The target was a protein from Strongyloidea nematodes containing the C4-type zinc-finger domain of DNA polymerase delta.

Target sequence: MVTCLGCKAVLKDQTRAVCDFCIKNGKLPEIYATRIANVNILERHFSRLWTECQNCAKTMHDKVSCAARDCPIFYMRQKVRGDLQEAHTALNRFGDSSW

Starting design, an 80-residue minibinder: DYYYDELKRYQNKALALLQRMLRRGGYSQDEKMEAVYIIKMIRKLLKIVKENGDDPEAIRYVDRERRRVYRLLADLLENN

Predicted starting complex, target first:
Amino acid sequence: MVTCLGCKAVLKDQTRAVCDFCIKNGKLPEIYATRIANVNILERHFSRLWTECQNCAKTMHDKVSCAARDCPIFYMRQKVRGDLQEAHTALNRFGDSSW
Amino acid sequence: DYYYDELKRYQNKALALLQRMLRRGGYSQDEKMEAVYIIKMIRKLLKIVKENGDDPEAIRYVDRERRRVYRLLADLLENN
Repeated sequence: MVTCLGCKAVLKDQTRAVCDFCIKNGKLPEIYATRIANVNILERHFSRLWTECQNCAKTMHDKVSCAARDCPIFYMRQKVRGDLQEAHTALNRFGDSSW
Repeated sequence: DYYYDELKRYQNKALALLQRMLRRGGYSQDEKMEAVYIIKMIRKLLKIVKENGDDPEAIRYVDRERRRVYRLLADLLENN
């Protein structure tokens, strides 16, 4: 079920990001800014977790391959990665703004 | 790749401007939507760099369009 990113009302057109009411009330810039800011927060969090794993594995490379499931940082990395994917999915609903 | 960090920096500049407009009031809806448009353009270019960075024609498009977008942002910032 697809809802408006502004007011969470169920959308008739499930390809849209924001309902007509939010658009008519001029809420689009605020809604969009909130979604971009959320992506930025999650990206920073993921980057910090990634760096922590690089330090733990004592690797000088960008790639982290550790998958220790009994490690809290591994679990946190996986959760933040999932949240980031969801945040990008929500943001991509705004689509191409031309035509 | 070639333009990724630069485009990210400009996206952050445009977002900061939009957030300031939303906090301060006294900006028209057209100005706020211009900032939204600039961010959307930058994000489109970031997607192309990420997905088609190996394609020289795609990178030439990004180079041309990023210059246009940076000019739009500079104009918006100067009129702020």

The site was largely helical, with target residues P29, Y32, A33, I36 and A37 forming a mostly nonpolar surface between the acidic E30 and E43. The starting binder met it with helices 1 and 2. All structures and outcomes described here were computed, and none was measured. Each trial placed substitutions in the best design so far, called the parent.

In trial 1, due to Q29R and Y37R, the predicted interaction was reinforced. In binder helix 2, Q29 had hydrogen-bonded to the backbone of target G26, whereas R29 only grazed target I23. Binder Y37 had lacked a steady partner, but R37 lay against target W99, an aromatic surface well suited to arginine. Binder R43 also gained a hydrogen bond to target H88. These gains may have outweighed the losses, and both substitutions were carried forward.

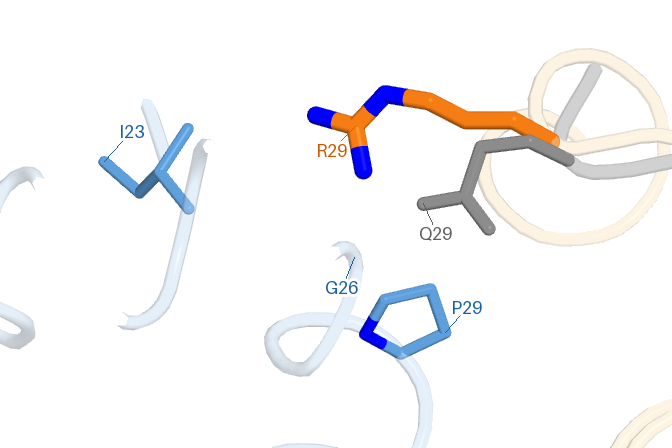
Q29R, with the old side chain in gray, the new one in orange, and target I23, G26 and P29 in blue. The close-ups each come from a single predicted structure, whose polar contacts are dashed; the description keeps to bonds found in a majority of the models.

In trial 2, L22I with K40M was predicted to be neutral for binding. In binder helix 1, I22 kept target E30 but lost P29. In helix 2, M40 gave up the lysine's hydrogen bond to the target F94 backbone while still touching target Y32, F94 and W99. This suggested that a long side chain could serve among these rings without a charge. The parent was retained.

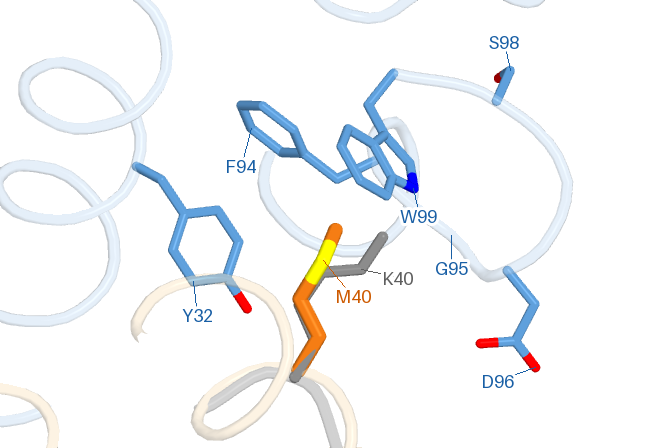
K40M, shown with target residues including Y32, F94 and W99.

Once K32M and L77K were made in trial 3, the modelled interaction was strengthened. In binder helix 2, M32 reached target A33 as well as P29, a nonpolar patch that suits methionine. In helix 3, where L77 had made no steady contact, K77 formed a salt bridge with target E30 and rested on A33 and T34. The binder shifted, bringing its loop residue Y27 into a hydrogen bond with target E30, while helix 1 lost its links to target N40 and E43. This variant became the parent.

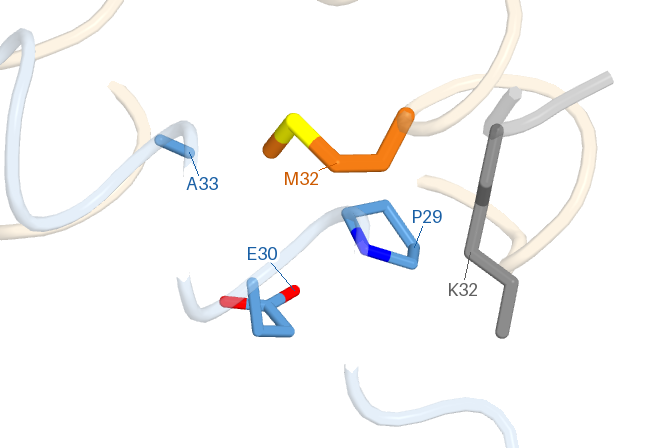
K32M beside target P29, E30 and A33.

In the Y70L and A74Q variant of trial 4, the predicted interaction was greatly weakened. In binder helix 3, Y70 had covered target I36 and V39, and A74 had sat against target A37 and N40. Neither replacement held a steady contact, and the pose moved. Leucine may have lacked the ring's reach, or glutamine may have needed more room than alanine.

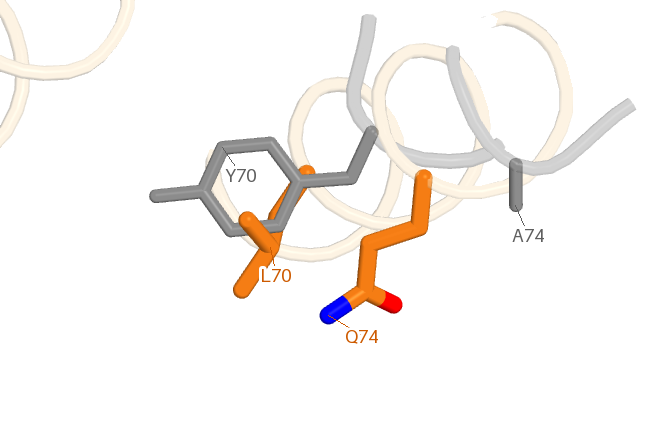
Y70L and A74Q, with the old binder laid onto the new pose and no target residue near enough to draw.

Due to R37K and G53P in trial 5, the computed interaction was severely undermined. Binder R37 had lain against target W99 and hydrogen-bonded to its backbone; K37 did neither, and the binder shifted. Lysine lacks arginine's flat guanidinium group, which could explain the loss. Binder loop position 53 had no steady contact in either form, but proline might have strained the turn.

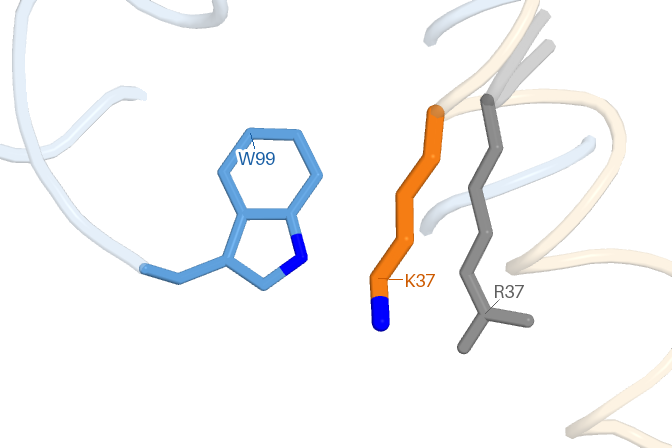
R37K beside target W99.

The pairing of K40I and R43I in trial 6 was predicted to be highly unfavorable for binding. Binder I40 still touched target Y32 and W99 but lost the lysine's hydrogen bonds to target G95 and S97. One turn along helix 2, R43 had hydrogen-bonded to target H88 and N92 and leaned on L91, whereas I43 only brushed the surface. Short, branched hydrocarbons probably could not replace these long donors.

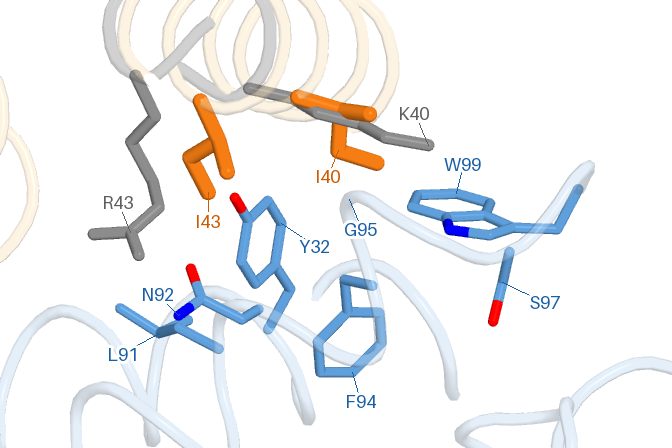
K40I and R43I, shown with target residues including Y32, L91, N92 and W99.

Once R29F and L73F were introduced in trial 7, the expected interaction was much weaker. Binder F29 added target P29 to the existing contact with G26, and F73 in helix 3 added target Y32 to A33 and I36. These local gains did not explain the decline. Elsewhere, binder Y27 lost target E30 and binder M32 lost target A33, so the rings may have disturbed the neighboring fit.

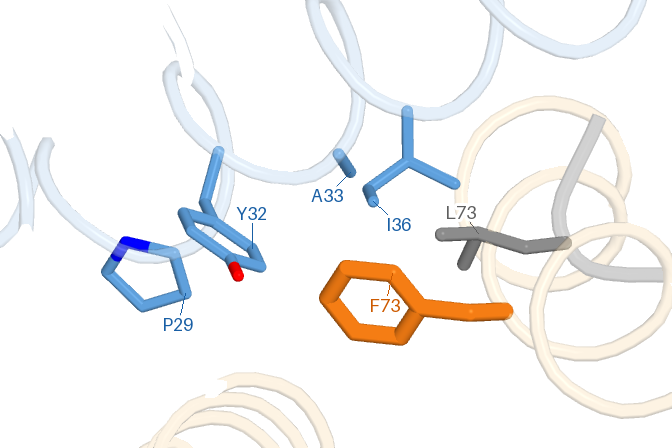
L73F beside target P29, Y32, A33 and I36.

In the K47R and L73I variant of trial 8, the predicted interaction was strengthened. In binder helix 2, K47 had lacked a steady partner, while R47 formed a salt bridge with target D96. Binder I73 kept the leucine's contacts with target A33 and I36 and added A37, perhaps because its earlier branch fitted that surface more closely. The two contributions were not separated, and both substitutions entered the parent.

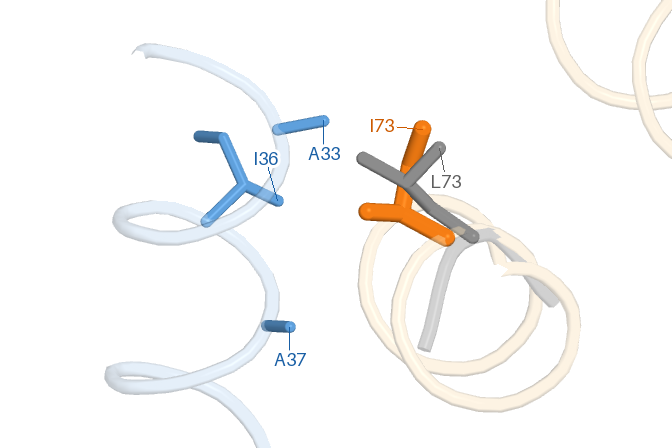
L73I beside target A33, I36 and A37.

In trial 9, due to R43A and K77E, the modelled interaction was sharply undermined. No reliable pose emerged, so the new contacts were unknown. Alanine could not supply the hydrogen bonds from binder R43 to target H88 and N92, and glutamate reversed the charge that had paired binder K77 with target E30. Either change could have been costly.

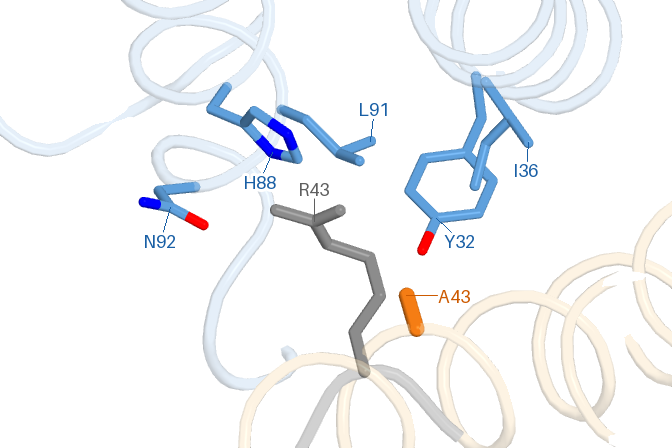
R43A, shown with target Y32, I36, H88, L91 and N92.

In trial 10, I39R with R43M was computed to be very unfavorable for binding. This variant could not be placed with confidence either. In the parent's helix 2, I39 had rested on target Y32 and I36, a hydrophobic setting likely to resist a charge. Methionine at binder position 43 offered length but no side-chain donor for target H88 or N92.

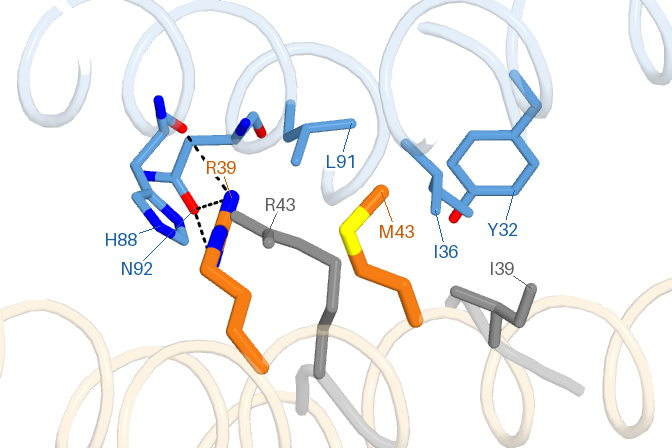
R43M and I39R, shown with target Y32, I36, H88, L91 and N92.

Once I39M and R43I were made in trial 11, the predicted interaction was greatly diminished. The binder's placement was again uncertain. Its position 39 stayed nonpolar this time, in keeping with target Y32 and I36, so suspicion fell on the removal of binder R43 and its hydrogen bonds, although a poor fit of methionine could not be excluded.

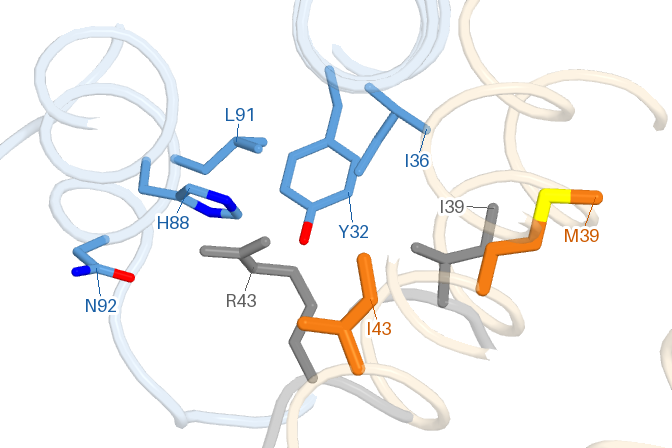
R43I and I39M, with the variant laid onto the parent's pose beside target Y32, I36, H88, L91 and N92.

In the Y27S and K77L variant of trial 12, the modelled interaction was weakened considerably. Binder Y27 and K77 had both engaged target E30, one through a hydrogen bond and the other through a salt bridge. Neither the short serine nor the uncharged leucine kept a steady contact, and the binder moved so that helix 1 regained earlier partners. The grip on target E30 thus appeared to help set the parent's orientation.

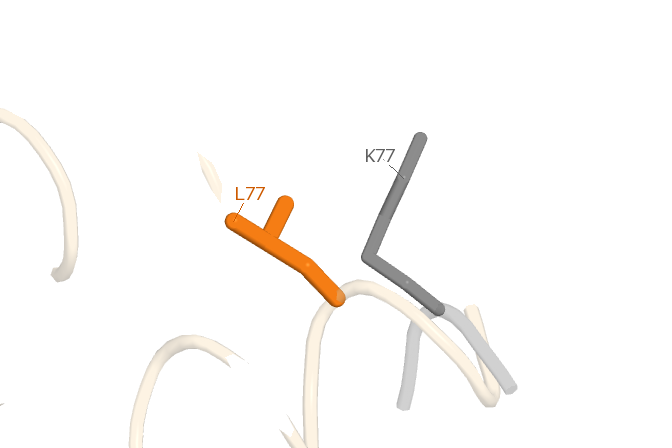
K77L, with the old binder laid onto the new pose and no target residue within drawing distance.

With K40F and I73L in trial 13, the strength of the predicted interaction was essentially undisturbed. Binder F40 lost the lysine's backbone hydrogen bonds but stayed against target Y32, F94 and W99, where aromatic packing may have compensated. Binder L73 gave up target A37, and binder K44 replaced R47 in the salt bridge to target D96. The parent was unchanged.

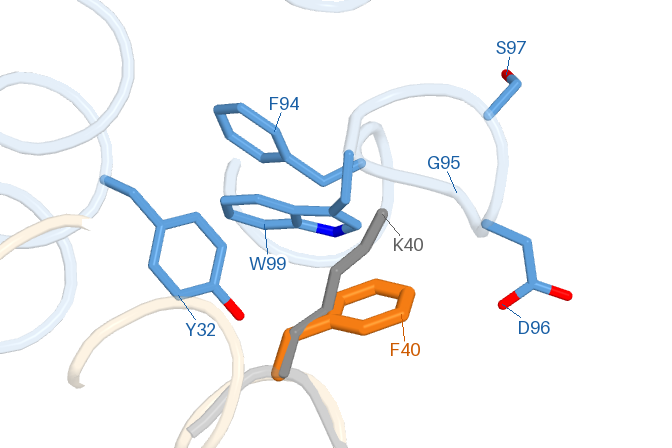
K40F, shown with target residues including Y32, F94, D96 and W99.

In trial 14, R43P with K77I was expected to be strongly unfavorable for binding. Binder P43 lost the arginine's hold on target H88, L91 and N92, and proline may also have distorted helix 2. Binder I77 touched target A33 in place of the lysine's bonds to target E30 and T34. The combined loss of polar contacts on both sides of the site was the likely cause.

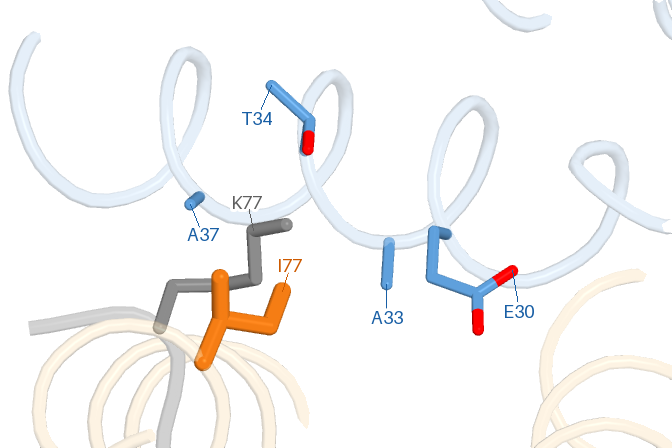
K77I beside target E30, A33, T34 and A37.

Once R66K and I73Y were introduced in trial 15, the computed interaction was badly undermined. With no trustworthy pose, the reason could only be inferred from the parent's helix 3. There R66 had formed a salt bridge with target E43, and lysine would keep the charge with less reach. Binder I73 had fitted against target A33, I36 and A37, where tyrosine, like phenylalanine earlier, may have been too bulky.

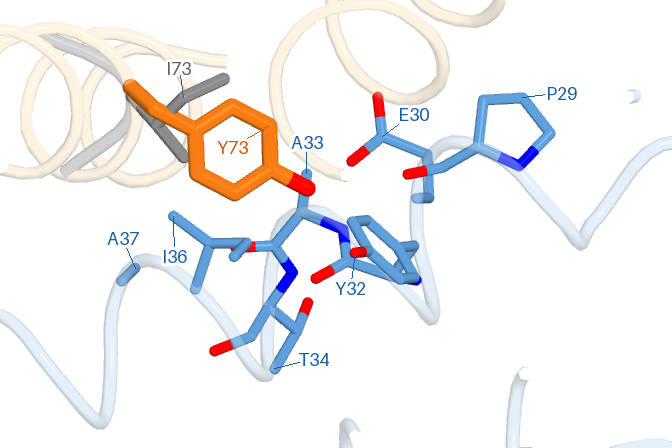
I73Y, with the variant laid onto the parent's pose near target residues including A33, I36 and A37.

In the Y27K and V36D variant of trial 16, the predicted interaction was far weaker. Its pose remained unresolved. In binder helix 2, V36 had nestled among target P29, Y32, A33 and W99, where burying an aspartate would probably be costly. The binder also lost the tyrosine that had hydrogen-bonded to target E30.

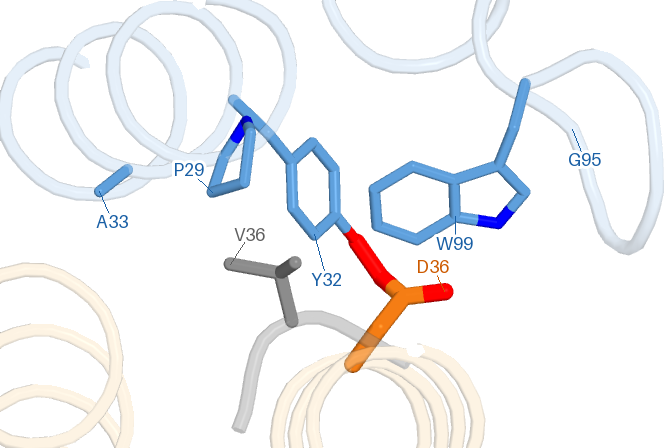
V36D, shown with target P29, Y32, A33, G95 and W99.

With R43K and R71H in trial 17, the modelled interaction was largely undisturbed. Binder K43 kept target L91 and the hydrogen bond to N92, though not the one to H88, suggesting that another long, positive donor could serve. In binder helix 3, H71 still touched target N40 and R44 and removed a close approach of like charges with the latter. There was no clear net gain, and the parent stood.

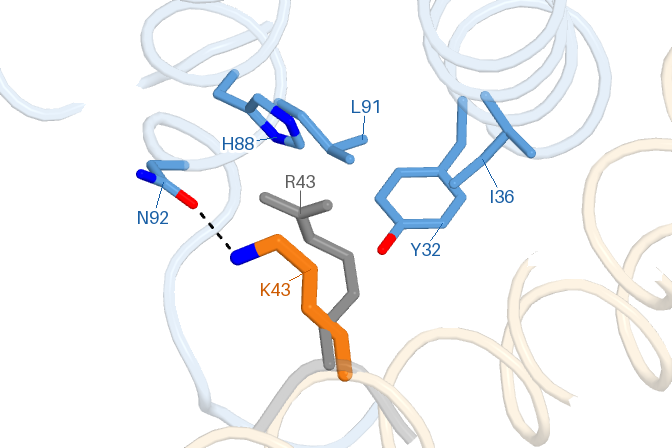
R43K, shown with target Y32, I36, H88, L91 and N92.

The best design overall came from trial 8. It carried Q29R, K32M, Y37R, K47R, L73I and L77K, and was predicted to bind far better than the starting design.

Final sequence: DYYYDELKRYQNKALALLQRMLRRGGYSRDEMMEAVRIIKMIRKLLRIVKENGDDPEAIRYVDRERRRVYRLIADLKENN

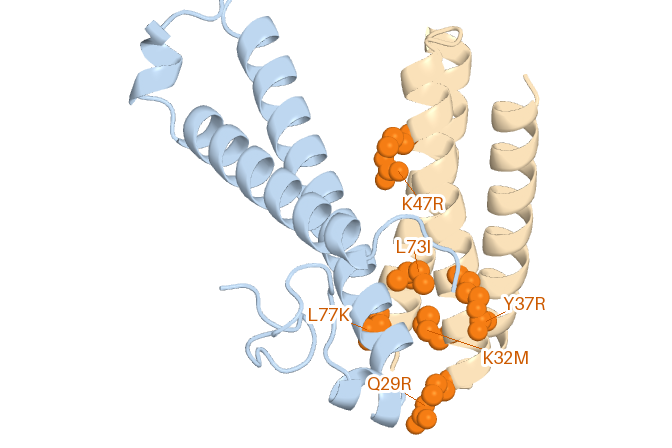
The final complex, with the target in pale blue, the binder in pale orange and side chains that differ from the start as orange spheres.

The predictions favored a binder that covered the target's nonpolar surface with helices 2 and 3. Binder M32, V36, I39 and isoleucine or leucine at 73 formed the center, beside the ring of Y70 and the small A74. Around it, binder K77 and Y27 held target E30, arginine or lysine at 43 reached target N92, and binder R47 and R66 paired with target D96 and E43, respectively. Binder R37 lay against target W99, while binder position 40 accommodated lysine, methionine or phenylalanine among the target's aromatic rings.

Because the substitutions came in pairs, these individual preferences remained inferences. Within that limit, the predictions favored avoiding charges at binder positions 36 and 39, aromatic rings at 73, the combination of a smaller residue at 70 and a larger one at 74, and the loss of a long, positively charged side chain at 43 or 77.